# Mutations in a nanobody designed against a Kribbella Hint domain

The target is a Hedgehog/Intein (Hint) domain-containing protein from Kribbella, and the sequence used may represent a single domain of it.

Target sequence: MSQPVAVSDLNPGDYVWDIGWTTPLFVTGVSTPMHPALETAGYLVVAGHRFLLTENHWSPREQKLTYRANKQLTLDDPAVAASIYGAPAGKERSMARTITTIKPTTV

The site on the target combines helical residues (Leu53, Ile84, Tyr85, Ile102), strand residues (Ser2, Trp17, Thr74) and loop residues (Ile19 to Thr23, Asp76). The binder is a 117-residue nanobody.

Starting sequence: EVQLVESGGGLVQPGGSLRLSCVGSGRLDDIFNTGWYRQAPGQEPEFLARIYYNGITAYADSVKGRFTISRDLAKSTVYLQMDYLKPEDTAVYYCNAADYRTDTLAWGQGTQVTVSS

Folding the sequences together gives this model.
Amino acid sequence: MSQPVAVSDLNPGDYVWDIGWTTPLFVTGVSTPMHPALETAGYLVVAGHRFLLTENHWSPREQKLTYRANKQLTLDDPAVAASIYGAPAGKERSMARTITTIKPTTV
Amino acid sequence: EVQLVESGGGLVQPGGSLRLSCVGSGRLDDIFNTGWYRQAPGQEPEFLARIYYNGITAYADSVKGRFTISRDLAKSTVYLQMDYLKPEDTAVYYCNAADYRTDTLAWGQGTQVTVSS
């Protein structure tokens, strides 16, 4: 089941959505910001990969997004998300599958 | 570009049912996923349900067992069946769709659902 999740409660391997995204972010980590003022103001840095819908694979580049620690995202059911998207290369230890080729971008 | 129109909202008593419809301008085979969301005044939008191109569904824990997402590909329509409605389900309900050709998200204009005795 999908549920709201605070940024401070994210774990590596989570699939999360923000409003306005077409695909989820696969979380690789959460860390404190380098800038001390952001840390004091209660921000965290979420690292992860976005699924590139038109290319039908995960971005090889890790992105970093800065959110307030209490920002709410939507946490996907990991079994459902893994069945649709798989995981970025080297991250699929317990959920490996390459189902992303079912609907190619060439139409 | 996909255009979406919601319908089926209205006033209903607690414990009642409604079926919302989300009609797309094209065939749904260009759509990677379709989702339902709701927003009550002064609140952030809430995810409810999503159906993917292959028929796999996902539900928010808050509506599990009461709401059912489904689709009719011939009619280019996605449905949200809402049963056992409660006053806290009162909100504007929106559908959206992710177009995999353009990697864009289309939203409907919303339909009001009011649950009151």

Both chains are numbered sequentially, without an antibody numbering scheme. All structures and binding effects are computed rather than measured, and may be mistaken. Each mutant is made from and compared with the reference, the best design up to that point, and all mutations are in the nanobody.

1. D103S shortens a CDR3 aspartate that hydrogen-bonds to target Thr22 and lies against target Leu53. By prediction, it compromises binding severely. The mutant has no reliable pose, and the starting design remains the reference. Serine may be too short to reach Thr22, or the carboxylate may help shape the loop.

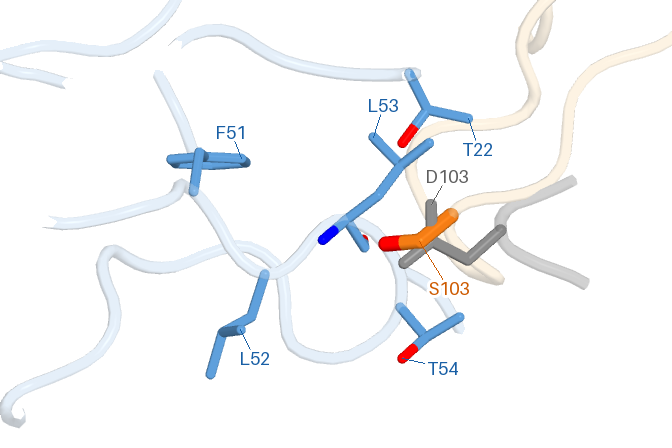
D103S on the reference pose near target Thr22 and Leu53, with the old side chain gray, the new one orange and target residues blue. These views use one predicted model apiece and draw its polar contacts as dashes; the discussion ignores those that don't recur across predictions.

2. Y53Q + Y100T replaces two tyrosines, which rest on target Ile102 from CDR2 and target Leu53 from CDR3, respectively. Set against the reference, the mutant is predicted to bind far more weakly, and it cannot be placed with confidence. Trading rings for smaller polar groups probably costs hydrophobic contact, although the two effects cannot be separated.

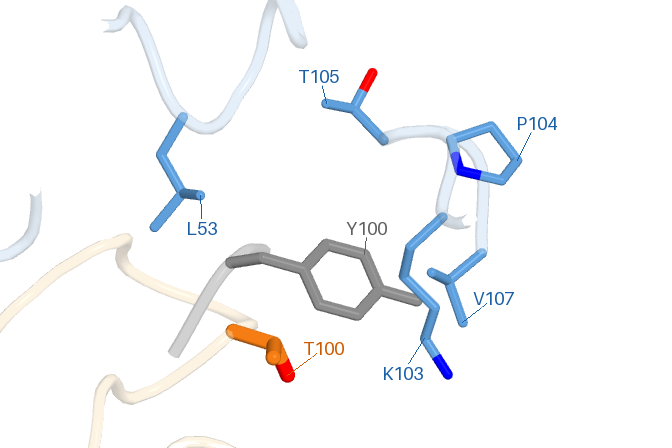
Y100T on the reference pose near target Leu53, Lys103 and Pro104.

3. Y100E changes only the tyrosine on target Leu53. The model indicates impaired binding, again with an uncertain pose. Both mutants lacking this ring fare poorly, which suggests that the leucine is better covered by an aromatic face than by a polar or charged group.

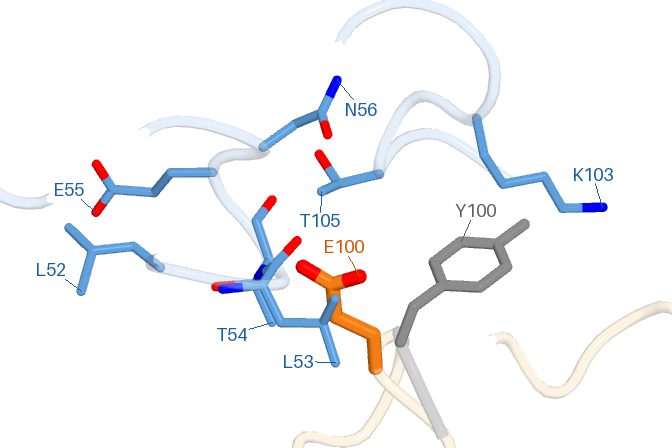
Y100E on the reference pose near target Leu53, Thr54 and Lys103.

4. L105T alters a CDR3 leucine that sits against target Gly20 and Thr22. In the calculations it appears to weaken binding greatly, and no dependable complex emerges. Glycine leaves the target backbone exposed, and the shorter, more polar threonine probably covers it less well.

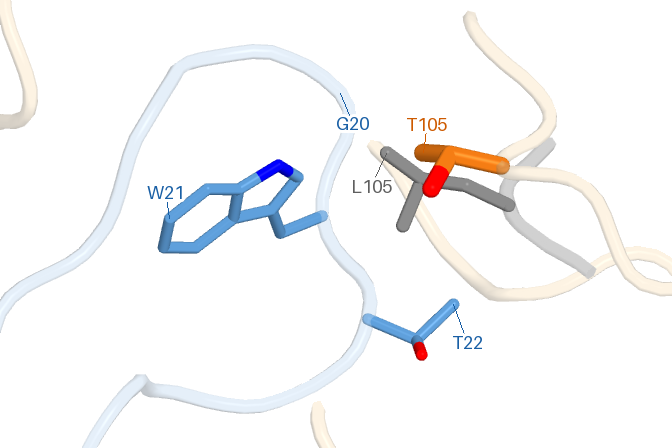
L105T on the reference pose near target Gly20, Trp21 and Thr22.

5. R50Y + Y52W changes two CDR2 residues. Arg50 lies on target Trp17 and forms a salt bridge with target Asp76, while Tyr52 contacts target Ile84 and Tyr85. Predicted binding is far inferior to that of the reference, and the pose is unresolved. Tyrosine cannot supply the salt bridge and tryptophan may crowd the helix, so either mutation could be responsible.

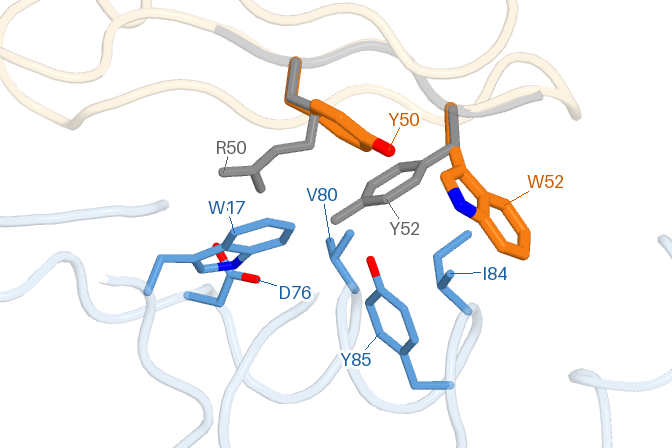
R50Y + Y52W on the reference pose near target Trp17, Asp76, Ile84 and Tyr85.

6. D29E lengthens a CDR1 aspartate that has no persistent contact with the target. Modelled binding is essentially unaltered, and the reference is retained. The glutamate also makes no lasting contact, and a neutral result is plausible for a change that preserves charge outside the interface.

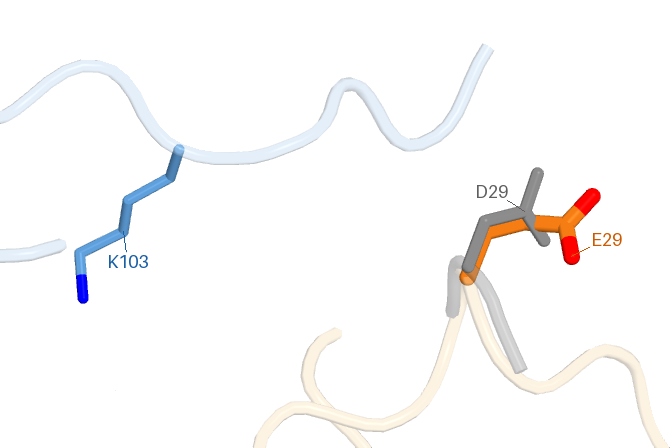
D29E near target Lys103.

7. D30Y + R101K replaces a CDR1 aspartate with no regular target contact and a CDR3 arginine that only grazes target Thr54. The pair appears to boost predicted binding, and the mutant becomes the reference. Tyr30 gains no lasting contact and Lys101 still only grazes Thr54. The contacts therefore do not explain the gain, and neither mutation can be credited alone.

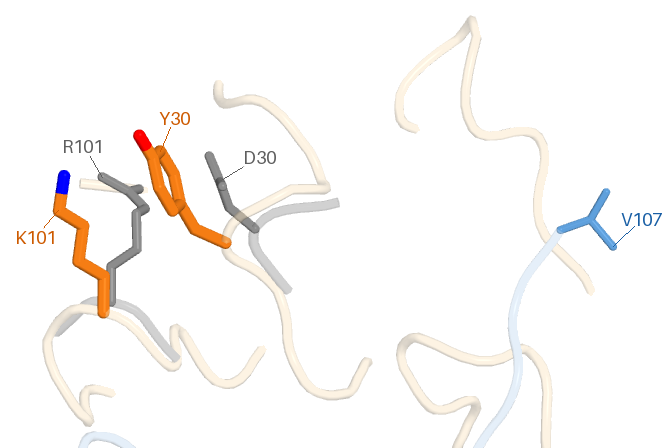
D30Y + R101K near target Val107.

8. N33D puts a charge on a CDR1 residue that lightly brushes target Trp17, Thr22 and Tyr85. Compared with the reference, the mutant is computed to bind much more weakly, with no trustworthy pose. Because the two side chains are almost the same size, the likely cause is the cost of burying a carboxylate beside aromatic rings.

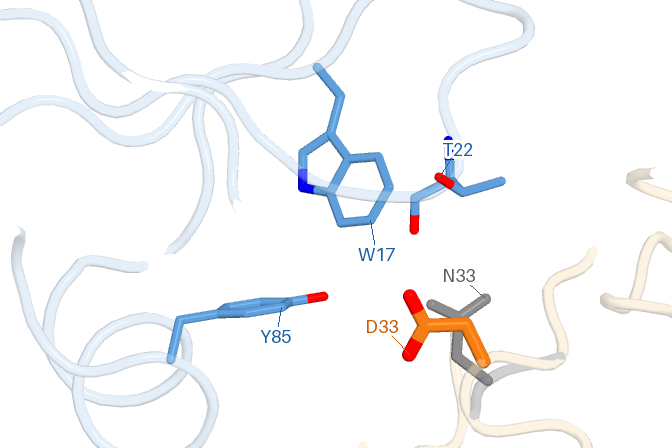
N33D on the reference pose near target Trp17, Thr22 and Tyr85.

9. L28T + A98V changes a CDR1 leucine with no sustained target contact and a CDR3 alanine that rests on target Thr22. The model reports strongly impaired binding and leaves the pose in doubt. Valine may be too bulky beside Thr22, or Leu28 may support the fold of CDR1; this mutant cannot distinguish the two.

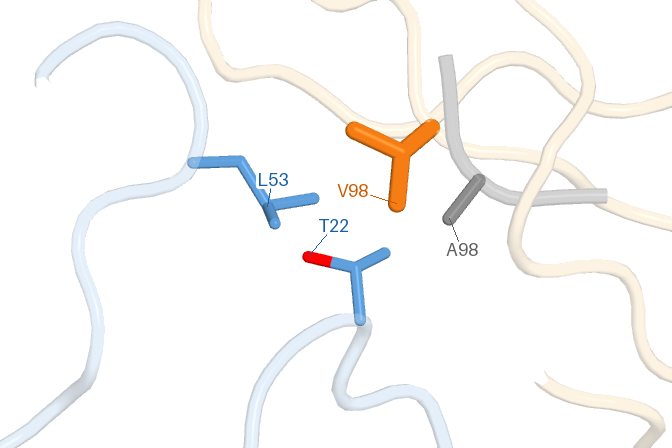
A98V near target Thr22 and Leu53.

10. F32I removes a CDR1 ring that contacts target Leu53, Ile84 and Tyr85. By prediction, it compromises binding. Ile32 only skims target Leu53, Ile102 and Lys103, and a new hydrogen bond from binder Tyr52 to target Asp76 does not make up the loss. Hydrophobicity alone seems insufficient here, since spanning this patch probably takes the reach of a ring.

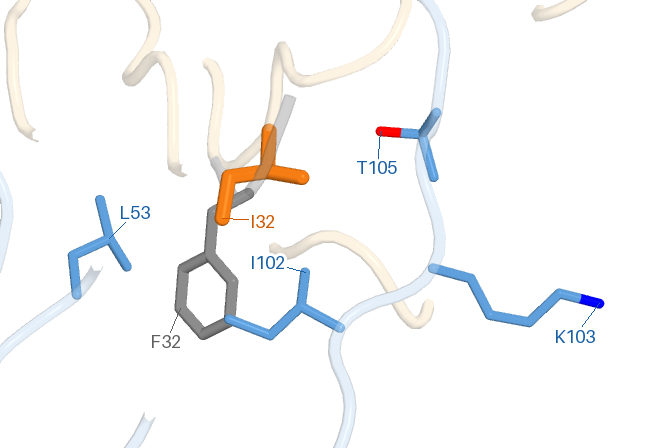
F32I near target Leu53, Ile102 and Lys103, with the old binder laid onto the new pose.

11. D29S substitutes a small neutral residue for the CDR1 aspartate that stays clear of the target. Predicted binding is superior, and the mutant becomes the reference. Ser29 makes no stable contact either, and two contacts disappear: binder Tyr59 with target Met1, and binder Asp103 with target Leu53. The contacts do not account for the improvement. As glutamate is neutral here, removing the negative charge may be what helps.

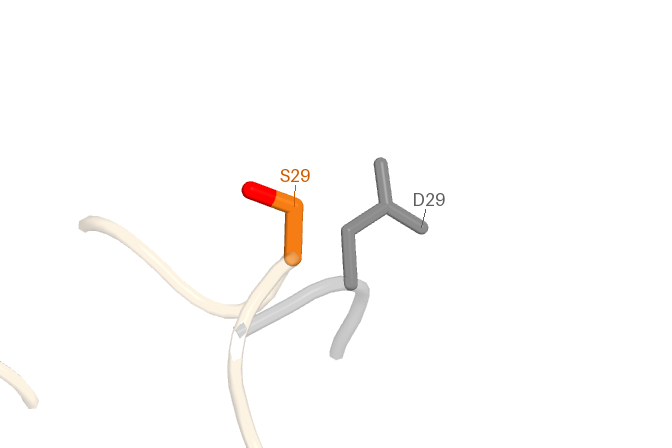
D29S, with no target residue close enough to be drawn.

12. I56L exchanges a CDR2 isoleucine lying on target Ile84 for its isomer. The model indicates greatly impaired binding. Leu56 still lies on Ile84, so the contacts offer no explanation. Branching next to the backbone may matter for the fit or for the conformation of CDR2.

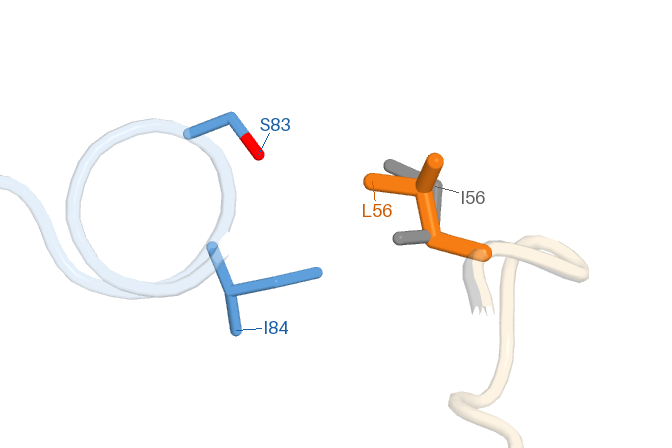
I56L near target Ser83 and Ile84, with the old binder laid onto the new pose.

13. L105Q replaces the CDR3 leucine, which in the current reference covers target Gly20, Trp21 and Thr22. In the calculations it appears to weaken binding sharply, and no reliable pose is obtained. Glutamine has the length that threonine lacks yet also does badly, which points to a need for a nonpolar side chain.

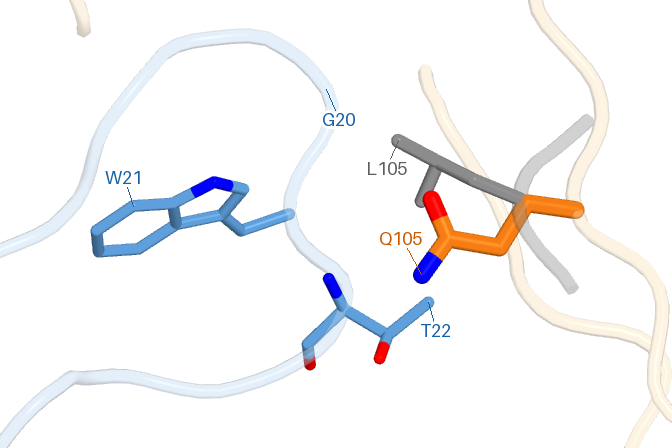
L105Q on the reference pose near target Gly20, Trp21 and Thr22.

14. N33Y enlarges the asparagine that makes only glancing contact with target Trp17, Thr22 and Tyr85. Set against the reference, the mutant is predicted to bind far better and takes its place. Tyr33 packs against Trp17 and Thr22 and hydrogen-bonds to the Thr22 backbone. Binder Tyr52 gains a hydrogen bond to target Tyr85, while binder Ala98 loses contact with Thr22. The ring probably fills space that asparagine leaves empty and gives its hydroxyl a partner, without the charge of aspartate.

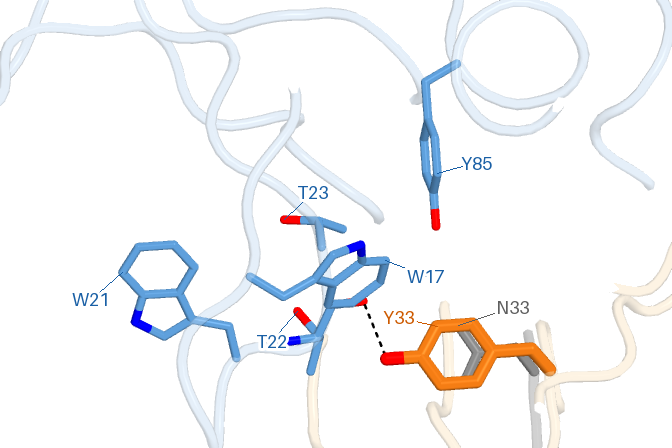
N33Y near target Trp17, Thr22 and Tyr85.

15. Y52I + N54I changes two CDR2 residues. Tyr52 contacts target Ile84 and Tyr85 and now hydrogen-bonds to the latter, whereas Asn54 just reaches Ile84. Modelled binding is severely impaired, and the complex is poorly defined. Losing the ring and hydroxyl of Tyr52 is a plausible cause, but Ile54 could also disturb the loop.

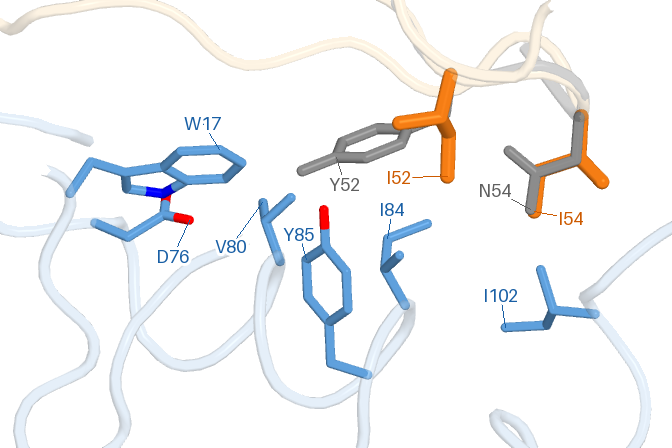
Y52I + N54I on the reference pose near target Val80, Ile84 and Tyr85.

16. Y33I puts an aliphatic residue in place of the tyrosine that contacts target Trp17 and hydrogen-bonds to the backbone of target Thr22. By prediction, it compromises binding heavily. Ile33 retains only the Trp17 contact. Binder Ala98 returns to Thr22, and the hydrogen bond from binder Tyr52 to target Tyr85 is lost. This reversal suggests that the position needs the length and hydroxyl of tyrosine as well as nonpolar bulk.

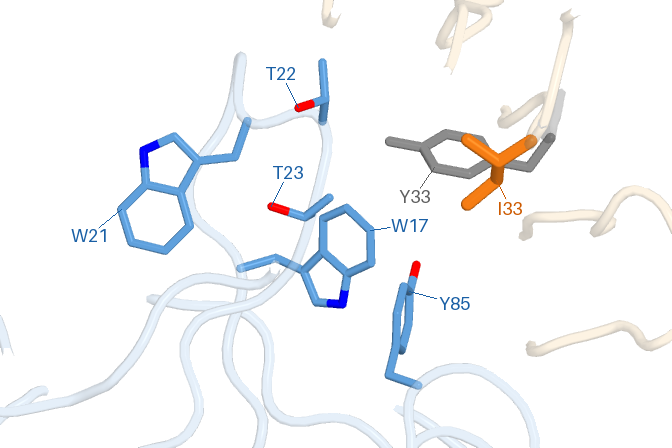
Y33I near target Trp17, Thr22 and Tyr85.

17. D99H replaces a CDR3 aspartate in marginal contact with target Leu53. Predicted binding is indistinguishable from that of the reference, which is retained. His99 is equally peripheral, so this side chain probably contributes little to the interface.

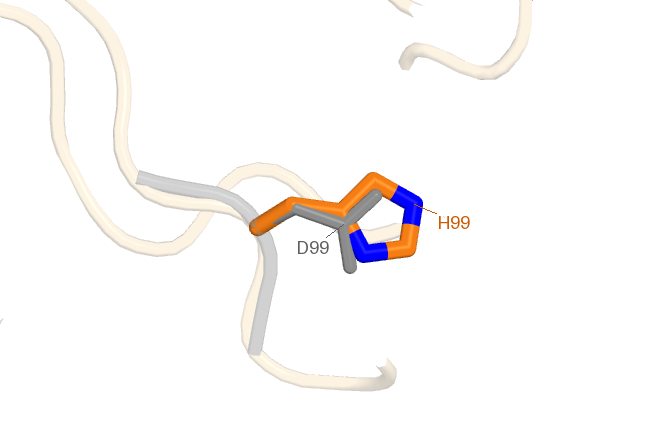
D99H, with no target residue close enough to be drawn.

The best design overall is mutant 14, which carries D29S + D30Y + N33Y + R101K. It is predicted to bind far better than the starting design, and its interface is modelled with confidence.

Final sequence: EVQLVESGGGLVQPGGSLRLSCVGSGRLSYIFYTGWYRQAPGQEPEFLARIYYNGITAYADSVKGRFTISRDLAKSTVYLQMDYLKPEDTAVYYCNAADYKTDTLAWGQGTQVTVSS

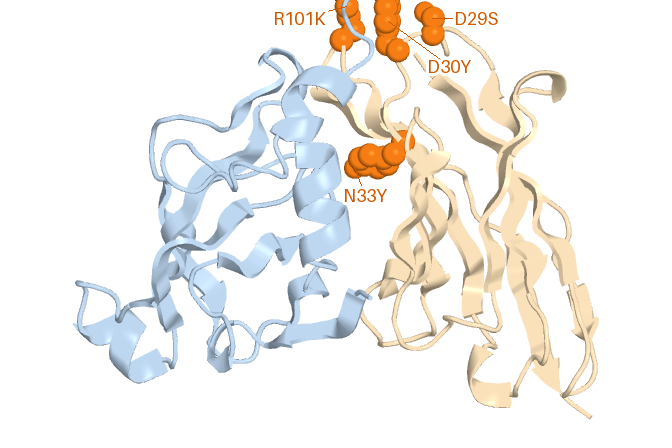
The final complex, with the target pale blue, the binder pale orange and the side chains that differ from the start shown as orange spheres.

The predictions favor a binder that covers the target's hydrophobic helical surface with aromatic rings: Phe32 across Leu53, Ile84 and Tyr85, Tyr100 on Leu53, and, on the less direct evidence of double mutants, Tyr52 on Ile84 and Tyr85 and Tyr53 on Ile102. Beside target Ile84, binder position 56 prefers isoleucine to leucine. Around target Trp17 and Thr22, the model favors tyrosine at binder position 33 for both packing and a backbone hydrogen bond, aspartate at 103 for a further hydrogen bond, and nonpolar leucine at 105 over target Gly20.

The modelled interface also includes salt bridges from binder Arg50 to target Asp76 and from binder Glu44 to target Lys71. Framework residues Tyr37, Pro45 and Trp107 surround target Ile19, and the backbone of binder Tyr59 and Asp61 pairs with target Ser2. None of these binder residues is tested individually.

The predictions argue against negative charge at binder positions 33 and 100, polar residues at 105, and smaller side chains in place of the contacting rings. Peripheral positions 29 and 99 tolerate the changes tried, and serine at 29 brings a predicted gain without any lasting contact with the target.